Q: The target is FliS, a flagellar export chaperone from Carnobacteriaceae, and the binder is a nanobody.

Target sequence: MGYSSGAKQYKKNQIETASPKQLVILLYEGAIKFIRLGELAVEKKEYDKVNTNLIKAQDIVAELMVSLNHQDGGNAIASELENLYSFILNQLIQANLHKDKEKMSEARGLMTELLEAWTSI

Starting binder: DVQLVESGGGLVQAGGSLRLSCAASGFNISFYETYWGRQAPGKGREWVSGIRGVIGITYYADSVKGRFTISRDNAKNTLYLQMNNLKPEDTALYYCARRYPGDGGYEYWGQGTQVTVSS

Backbone model:
């Protein structure tokens, strides 16, 4: 059954839509948040929460890898970004497997440096 | 094992040029912020120039801007510093470093390569 075509005066509407750059920034901020929550969960020995948060971070990094496009004039940059995302994804997998807070912190730092680069373009 | 090995230093007359190299091992140079610093005799360490991560944004201290050019060759895992129009005040031990991206970790430095600029 289709949705009603009634004359509702206010449609569900997104008044603001994040630009492509803003969407990438939101993904980075999400990944950074989940890695930090994983670090805190290690400190509290809440390993189920480590798993949950680190898997969410991994999913975001994988999404960033999938959504990469090869930008004009940056042919080497897109390939290097894919390589770096793959490295970070592996680091997050290993950090979760070994509950390694230091490796989480490094991965979060790499994501933070990339975020800063995005905001300065 | 992260290791940074500098080379290319030497004695040069003012106005001359040198190219420094920093061979990195144990990490991919394109993933991390890397930079050149220097330390003159009896002085503290001074930041010179760096490249930020995979995007490759370069930056320079005001004292070297326009004279020095930082670059890297990702295939050789090597960072470079081209130094032109050298001045006696550029005399220092030049070292490359990898910045730790997280909190509380170590920066890695090389042993450095001496640059001496005679007037």
């Amino acid at each position: 059954m289709g949705y009603s075509s009634g004359a509702k005066q206010y449609k569900k509407n997104q008044i603001e839509t994040a630009s492509p750059k803003q969407l990438v920034i939101l993904l980075y901020e999400g990944a950074i948040k989940f890695i930090r929550l994983g670090e805190l969960a290690v400190e509290k020995k809440e390993y189920d929460k480590v798993n949950t948060n680190l898997i969410k971070a991994q999913d975001i990094v994988a999404e960033l890898m999938v959504s990469l496009n090869h930008q004009d004039g940056g042919n080497a940059i897109a390939s290097e970004l894919e390589n770096l995302y793959s490295f970070i994804l592996n680091q997050l997998i290993q950090a979760n497997l070994h509950k390694d807070k230091e490796k989480m912190s490094e991965a979060r730092g790499l994501m933070t440096e990339l975020l800063e680069a995005w905001t300065s373009i | 094992d992260v290791q940074l090995v500098e080379s290319g230093g030497g004695l040069v007359q003012a106005g001359g040029s040198l190219r420094l190299s920093c061979a990195a091992s144990g990490f991919n140079i394109s993933f991390y912020e890397t930079y050149w610093g220097r330390q003159a005799p009896g002085k503290g360490r001074e930041w010179v120039s760096g490249i930020r991560g995979v995007i490759g944004i370069t930056y320079y201290a005001d004292s070297v801007k326009g004279r020095f050019t930082i670059s890297r060759d990702n295939a050789k895992n090597t960072l470079y510093l081209q130094m032109n129009n050298l001045k006696p005040e550029d005399t220092a031990l030049y070292y490359c470093a990898r910045r730790y991206p997280g909190d509380g970790g170590y920066e890695y430095w090389g042993q450095g390569t001496q640059v001496t600029v005679s007037s």

What is the site like?

A: It is mostly helical, mixing hydrophobic side chains with glutamates such as Glu80, Glu106 and Glu113. Numbering runs sequentially along each chain, not by an antibody scheme. All structures and outcomes here are predicted rather than measured, and real binding may differ.

Q: Do p.Tyr32Lys, p.Glu33Tyr and p.Tyr100Asp together give the target a stronger partner than the start?

A: No, a far weaker one is predicted, so the start remains the incumbent, our best design so far. Its Tyr32, in the CDR1 loop, hydrogen-bonds to target Glu106 and rests against Leu110. Binder Glu33 sits near target Glu113, while Tyr100 in CDR3 only grazes the site. This candidate cannot be placed reliably, and the swaps' effects cannot be separated.

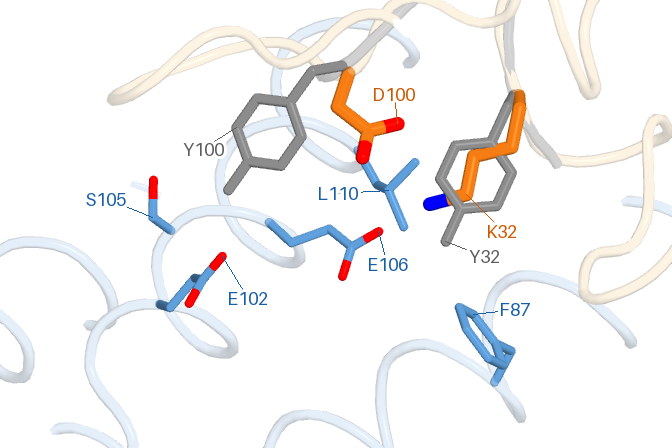
p.Tyr32Lys and p.Tyr100Asp are overlaid on the incumbent's pose, with old side chains gray, new ones orange, and target residues including Glu106 and Leu110 blue. In every panel, a dashed line is a polar contact in that particular model; the text counts only contacts that most of the models share.

Q: Does p.Tyr32Arg alone cost us any binding?

A: Yes, a great deal of predicted binding is lost, and no dependable complex emerges. Arginine could in principle pair with target Glu106, but it probably makes a poor substitute for a ring lying against Leu110.

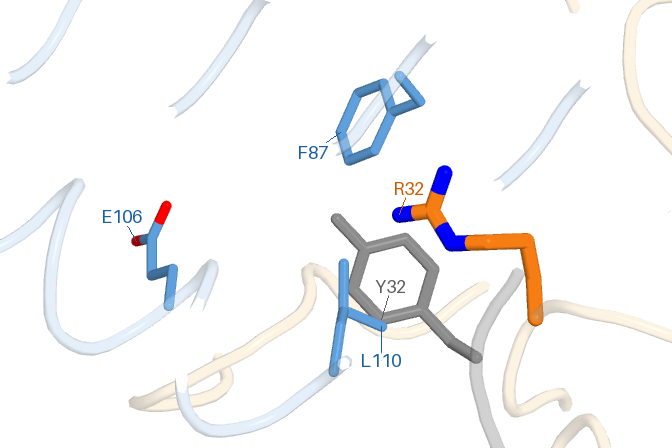
p.Tyr32Arg is shown beside target Phe87, Glu106 and Leu110.

Q: If the binder carried p.Ser30Arg, p.Tyr32Phe and p.Arg52Ile, would binding get stronger?

A: No, it is expected to weaken sharply instead. The swaps remove the hydroxyls of binder Ser30 and Tyr32, residues that hydrogen-bond to target Glu80 and Glu106 respectively. They also remove the salt bridge from Arg52 in CDR2 to target Glu116. Any of these losses could matter, and the new arrangement is uncertain.

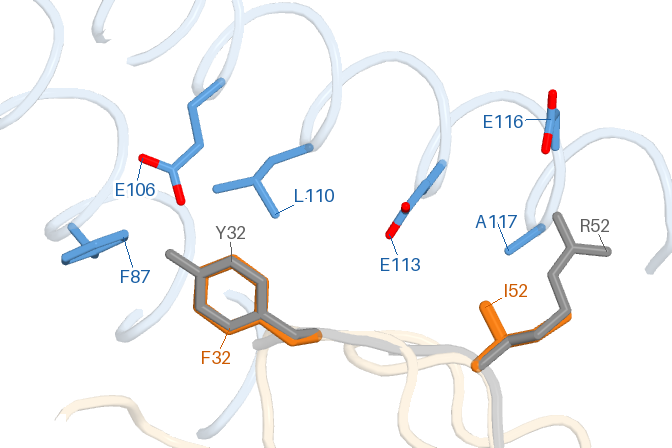
p.Tyr32Phe and p.Arg52Ile are overlaid on the incumbent's pose near target Glu106, Leu110 and Glu116.

Q: Is combining p.Tyr32Asn, p.Val54Leu and p.Pro101Tyr harmful or helpful?

A: Very harmful, the prediction suggests. In the incumbent, Val54 in CDR2 nestles against target Glu80, Leu81 and Leu84, and Pro101 in CDR3 lies over the target helix around Gly109. Larger residues may crowd both spots while asparagine gives up the ring at 32, but there is no trustworthy pose to confirm this.

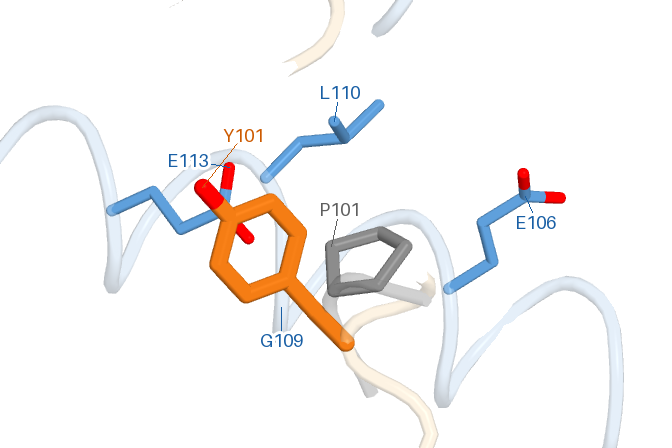
p.Pro101Tyr is overlaid on the incumbent's pose near target Gly109 and Leu110.

Q: Do p.Tyr32Thr, p.Val54Tyr and p.Pro101Met make a stronger partner than the incumbent?

A: No, a much weaker one in the model, with no settled placement. The same three packing positions change shape at once, so no single swap can take the blame.

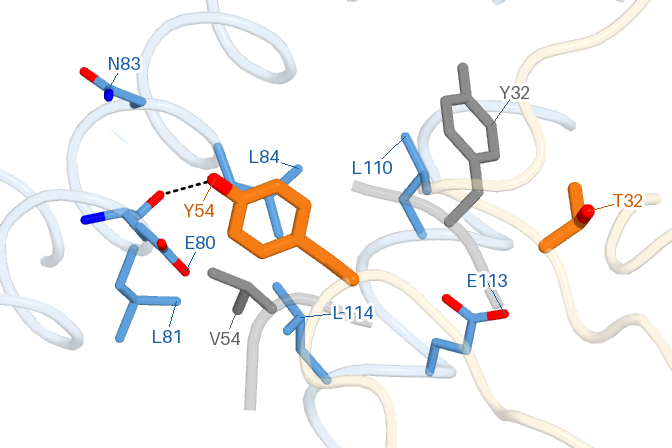
p.Val54Tyr and p.Tyr32Thr appear with target Leu81, Leu84 and Leu110.

Q: Does p.Tyr32Met cost us anything?

A: Yes, the computed loss is large, and the binder's position becomes unclear. Methionine is hydrophobic but has neither ring nor hydroxyl, which suggests that greasiness alone does not satisfy target Glu106 and Leu110.

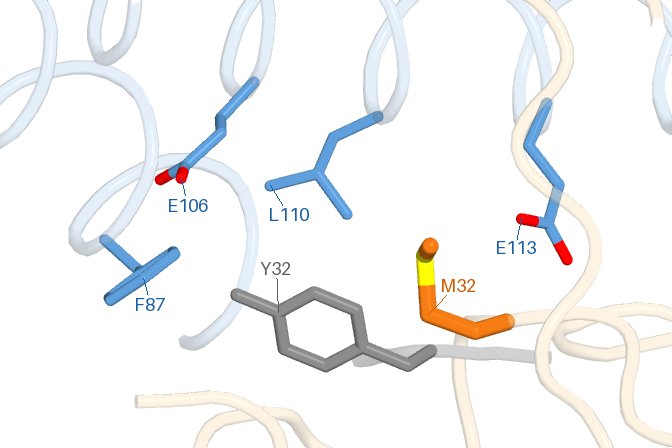
p.Tyr32Met is shown with target Phe87, Glu106 and Leu110.

Q: If the binder carried p.Pro101Asp, would it bind more strongly?

A: No, predicted binding would fall steeply. The new contacts are unresolved, but proline lies against target Glu106, Gly109, Leu110 and Glu113. Aspartate there would plausibly be repelled by the glutamates and loosen the loop.

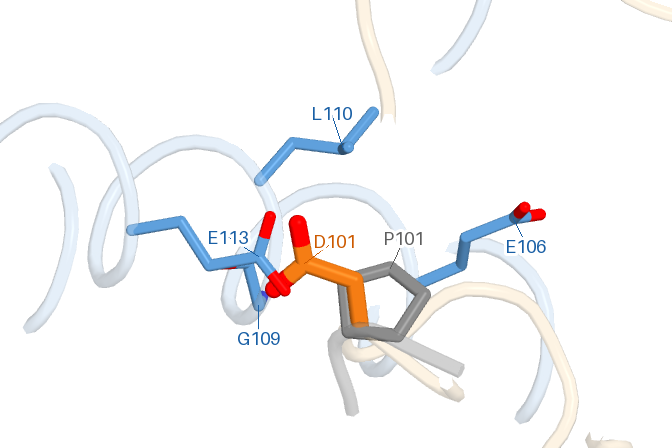
p.Pro101Asp is overlaid on the incumbent's pose near target Glu106, Gly109 and Glu113.

Q: Is p.Asn28Arg harmful or helpful?

A: Helpful, going by the prediction, and this candidate becomes the incumbent. Asn28 in CDR1 has no lasting contact, whereas the longer, positively charged arginine forms a salt bridge with target Glu80. That added pairing probably explains the gain.

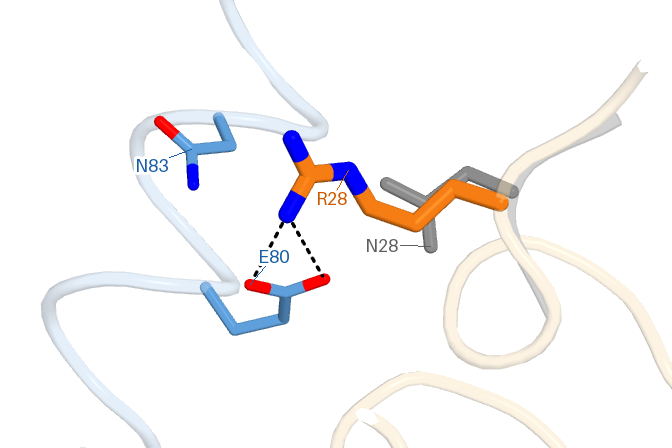
p.Asn28Arg appears beside target Glu80 and Asn83.

Q: Does adding p.Glu33Met, p.Asp103Gln and p.Glu107Asp give the target a stronger partner?

A: Yes, a far stronger one is predicted, and all three carry forward. Binder Met33 only brushes target Glu113, but removes a negative charge beside it. In CDR3, Gln103 keeps a backbone hydrogen bond with target Ser105, giving up aspartate's salt bridge to Arg108 and its like-charge encounter with Glu39. Binder position 107 makes no steady contact either way.

Elsewhere, binder Ile55 gains packing against target Trp118, and binder Arg98 loses a salt bridge to Glu106. Reduced repulsion is a reasonable explanation, though no swap is tested alone.

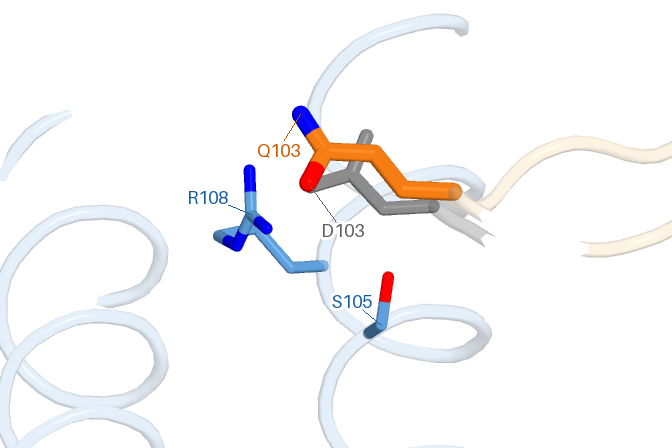
p.Asp103Gln is shown with target Ser105 and Arg108.

Q: Does p.Pro101Lys cost us any binding?

A: Yes, the model predicts a heavy loss and finds no convincing fit. Both charges now fare badly here, so proline's compact shape against target Gly109 and Leu110 probably matters more than pairing with nearby glutamates.

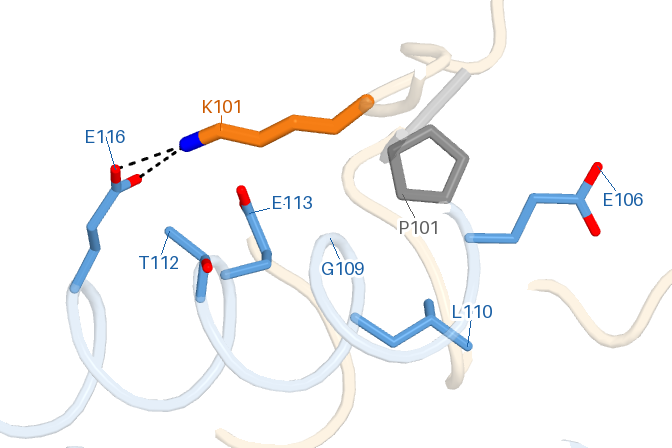
p.Pro101Lys appears with target Glu106, Gly109 and Glu113.

Q: With p.Pro101Ile, would binding get stronger?

A: No, it is predicted to weaken greatly. Isoleucine still meets target Glu106 and Gly109, but trades Leu110 for Glu113. Binder Ser30 and Ile55 also lose their packing against target Glu80 and Trp118 respectively, hinting that the branched residue disturbs the wider fit.

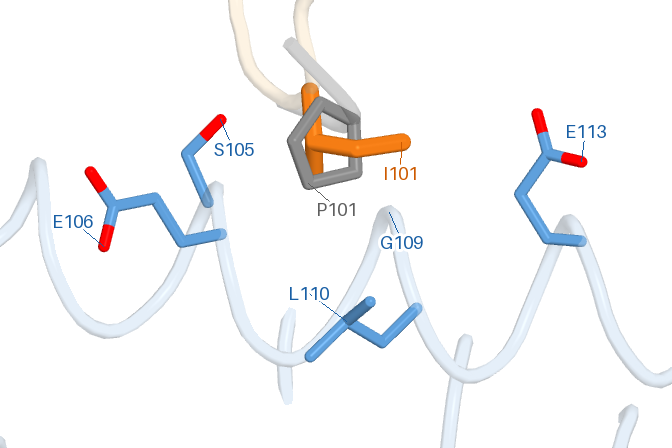
p.Pro101Ile is shown beside target Gly109, Leu110 and Glu113.

Q: Are p.Arg28Tyr, p.Ser30Asn and p.Ile55Tyr together harmful or helpful?

A: Severely harmful, as computed, with no reliable pose. The CDR1 swaps replace two polar partners of target Glu80, while tyrosine adds bulk where binder Ile55 meets target Ala117 and Trp118. Either region could be responsible.

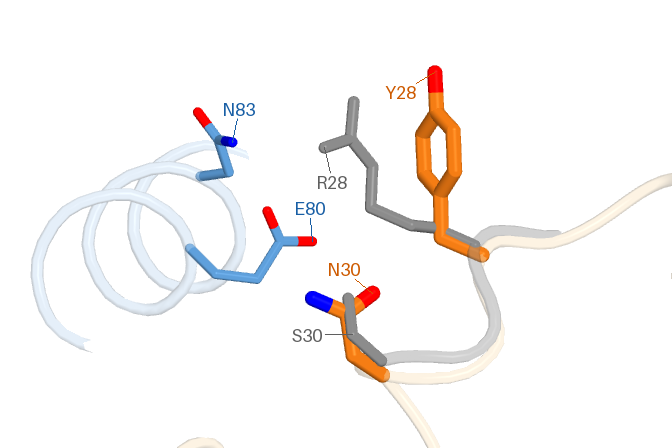
p.Ser30Asn and p.Arg28Tyr are overlaid on the incumbent's pose near target Glu80 and Asn83.

Q: Does p.Val54Phe make a stronger partner than the incumbent?

A: No, a weaker one is predicted. The ring keeps valine's contacts with target Glu80, Leu81 and Leu84, but exchanges Ile77 for Leu114. Binder Tyr32 gains contact with target Phe87, and binder Tyr100 hydrogen-bonds to the target backbone at Glu102, yet binder Ile57 leaves target Ala117. The extra bulk may shift how CDR2 sits.

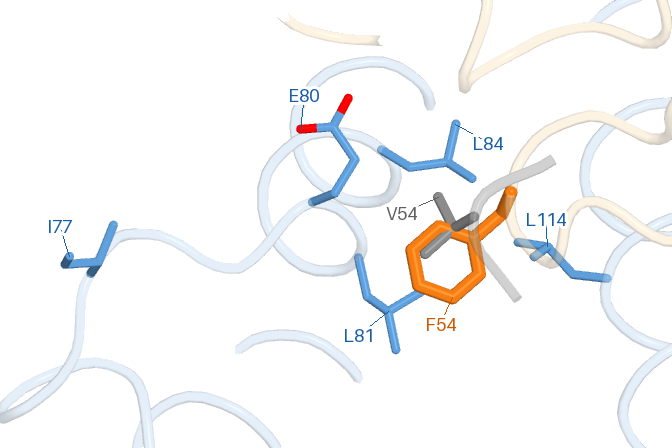
p.Val54Phe appears among target Ile77, Leu81, Leu84 and Leu114.

Q: Does p.Tyr100Asn cost us anything?

A: No, it gains predicted binding and joins the incumbent. Tyrosine only skims target Glu102 and Glu106, and asparagine makes no persistent contact, so the contacts do not explain the gain.

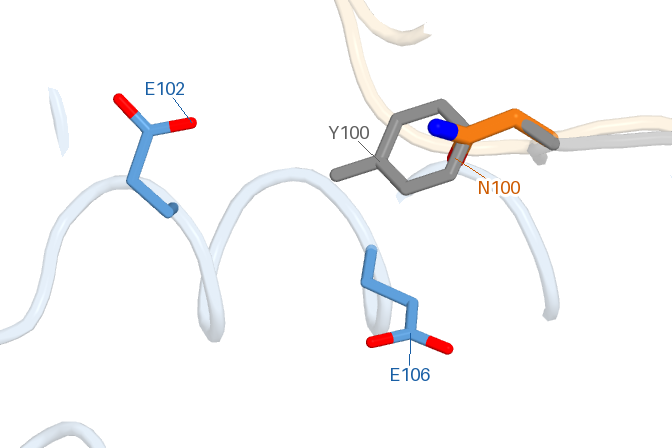
p.Tyr100Asn is shown near target Glu102 and Glu106.

Q: If the binder carried p.Phe31Ile, would it hold more tightly?

A: No, much less tightly in the model. Phe31 in CDR1 covers target Asn83, Leu84 and Phe87. Isoleucine keeps the latter two and reaches Leu110 in place of Asn83, while binder Arg52 gains a hydrogen bond to the target backbone at Glu113. These apparently cannot make up for a broad aromatic face.

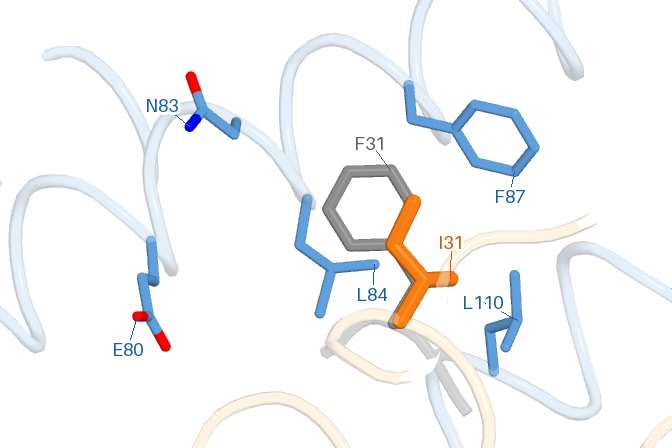
p.Phe31Ile appears with target Asn83, Leu84, Phe87 and Leu110.

Q: Is p.Arg28His harmful or helpful?

A: Very harmful, by the prediction, and the candidate has no clear placement. Shorter and mostly uncharged, histidine is unlikely to keep the salt bridge to target Glu80. That may not explain the whole drop, since the starting binder docks without this bridge.

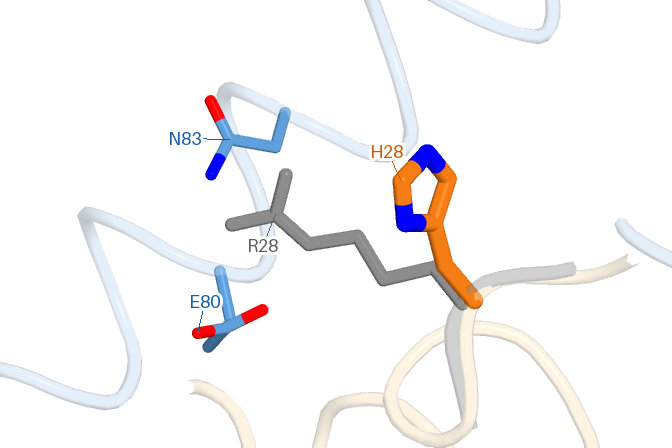
p.Arg28His is shown beside target Glu80 and Asn83.

Q: Which design comes out best overall?

A: The one carrying p.Asn28Arg, p.Glu33Met, p.Tyr100Asn, p.Asp103Gln and p.Glu107Asp. It is predicted to bind far better than the start, with a confidently modelled interface.

Its sequence is: DVQLVESGGGLVQAGGSLRLSCAASGFRISFYMTYWGRQAPGKGREWVSGIRGVIGITYYADSVKGRFTISRDNAKNTLYLQMNNLKPEDTALYYCARRNPGQGGYDYWGQGTQVTVSS

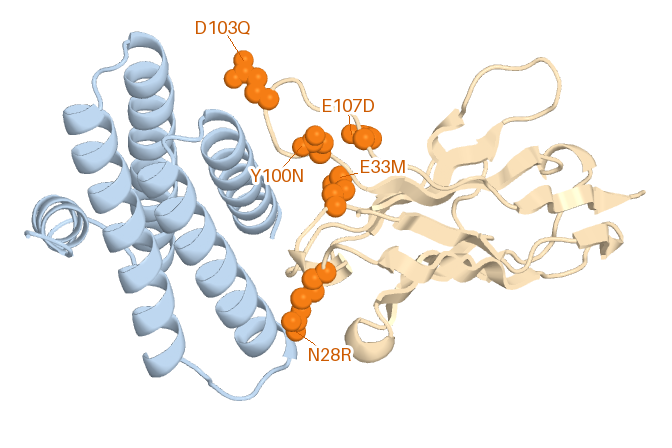
The whole final complex shows the target in pale blue and the binder in pale orange, with side chains that differ from the start as orange spheres.

Q: What does this target want from a binder?

A: The predictions favor close hydrophobic packing bordered by polar partners. Binder Phe31 and Tyr32 supply rings against target Phe87 and Leu110 respectively, with Tyr32 also hydrogen-bonding to Glu106. Compact Pro101 suits target Gly109 and Leu110, and Val54 suits the patch around target Leu81. Binder Ile55 and Ile57 cover target Ala117 and reach Trp118 and Ile121.

Around this core, binder Arg28, Arg52 and Arg99 pair with target Glu80, Glu116 and Glu113 respectively. Binder Ser30 hydrogen-bonds to target Glu80, and Gln103 to target Ser105 and Arg108. Neutral residues at binder positions 33 and 103 are favored, though only as part of a combined change, and asparagine is preferred to tyrosine at 100.

The predictions argue against losing the binder's rings at 31 and 32, replacing Pro101 or Arg28, or putting a bulky ring at 54. Positive charge appears useful where it reaches a target glutamate without displacing a well-packed residue.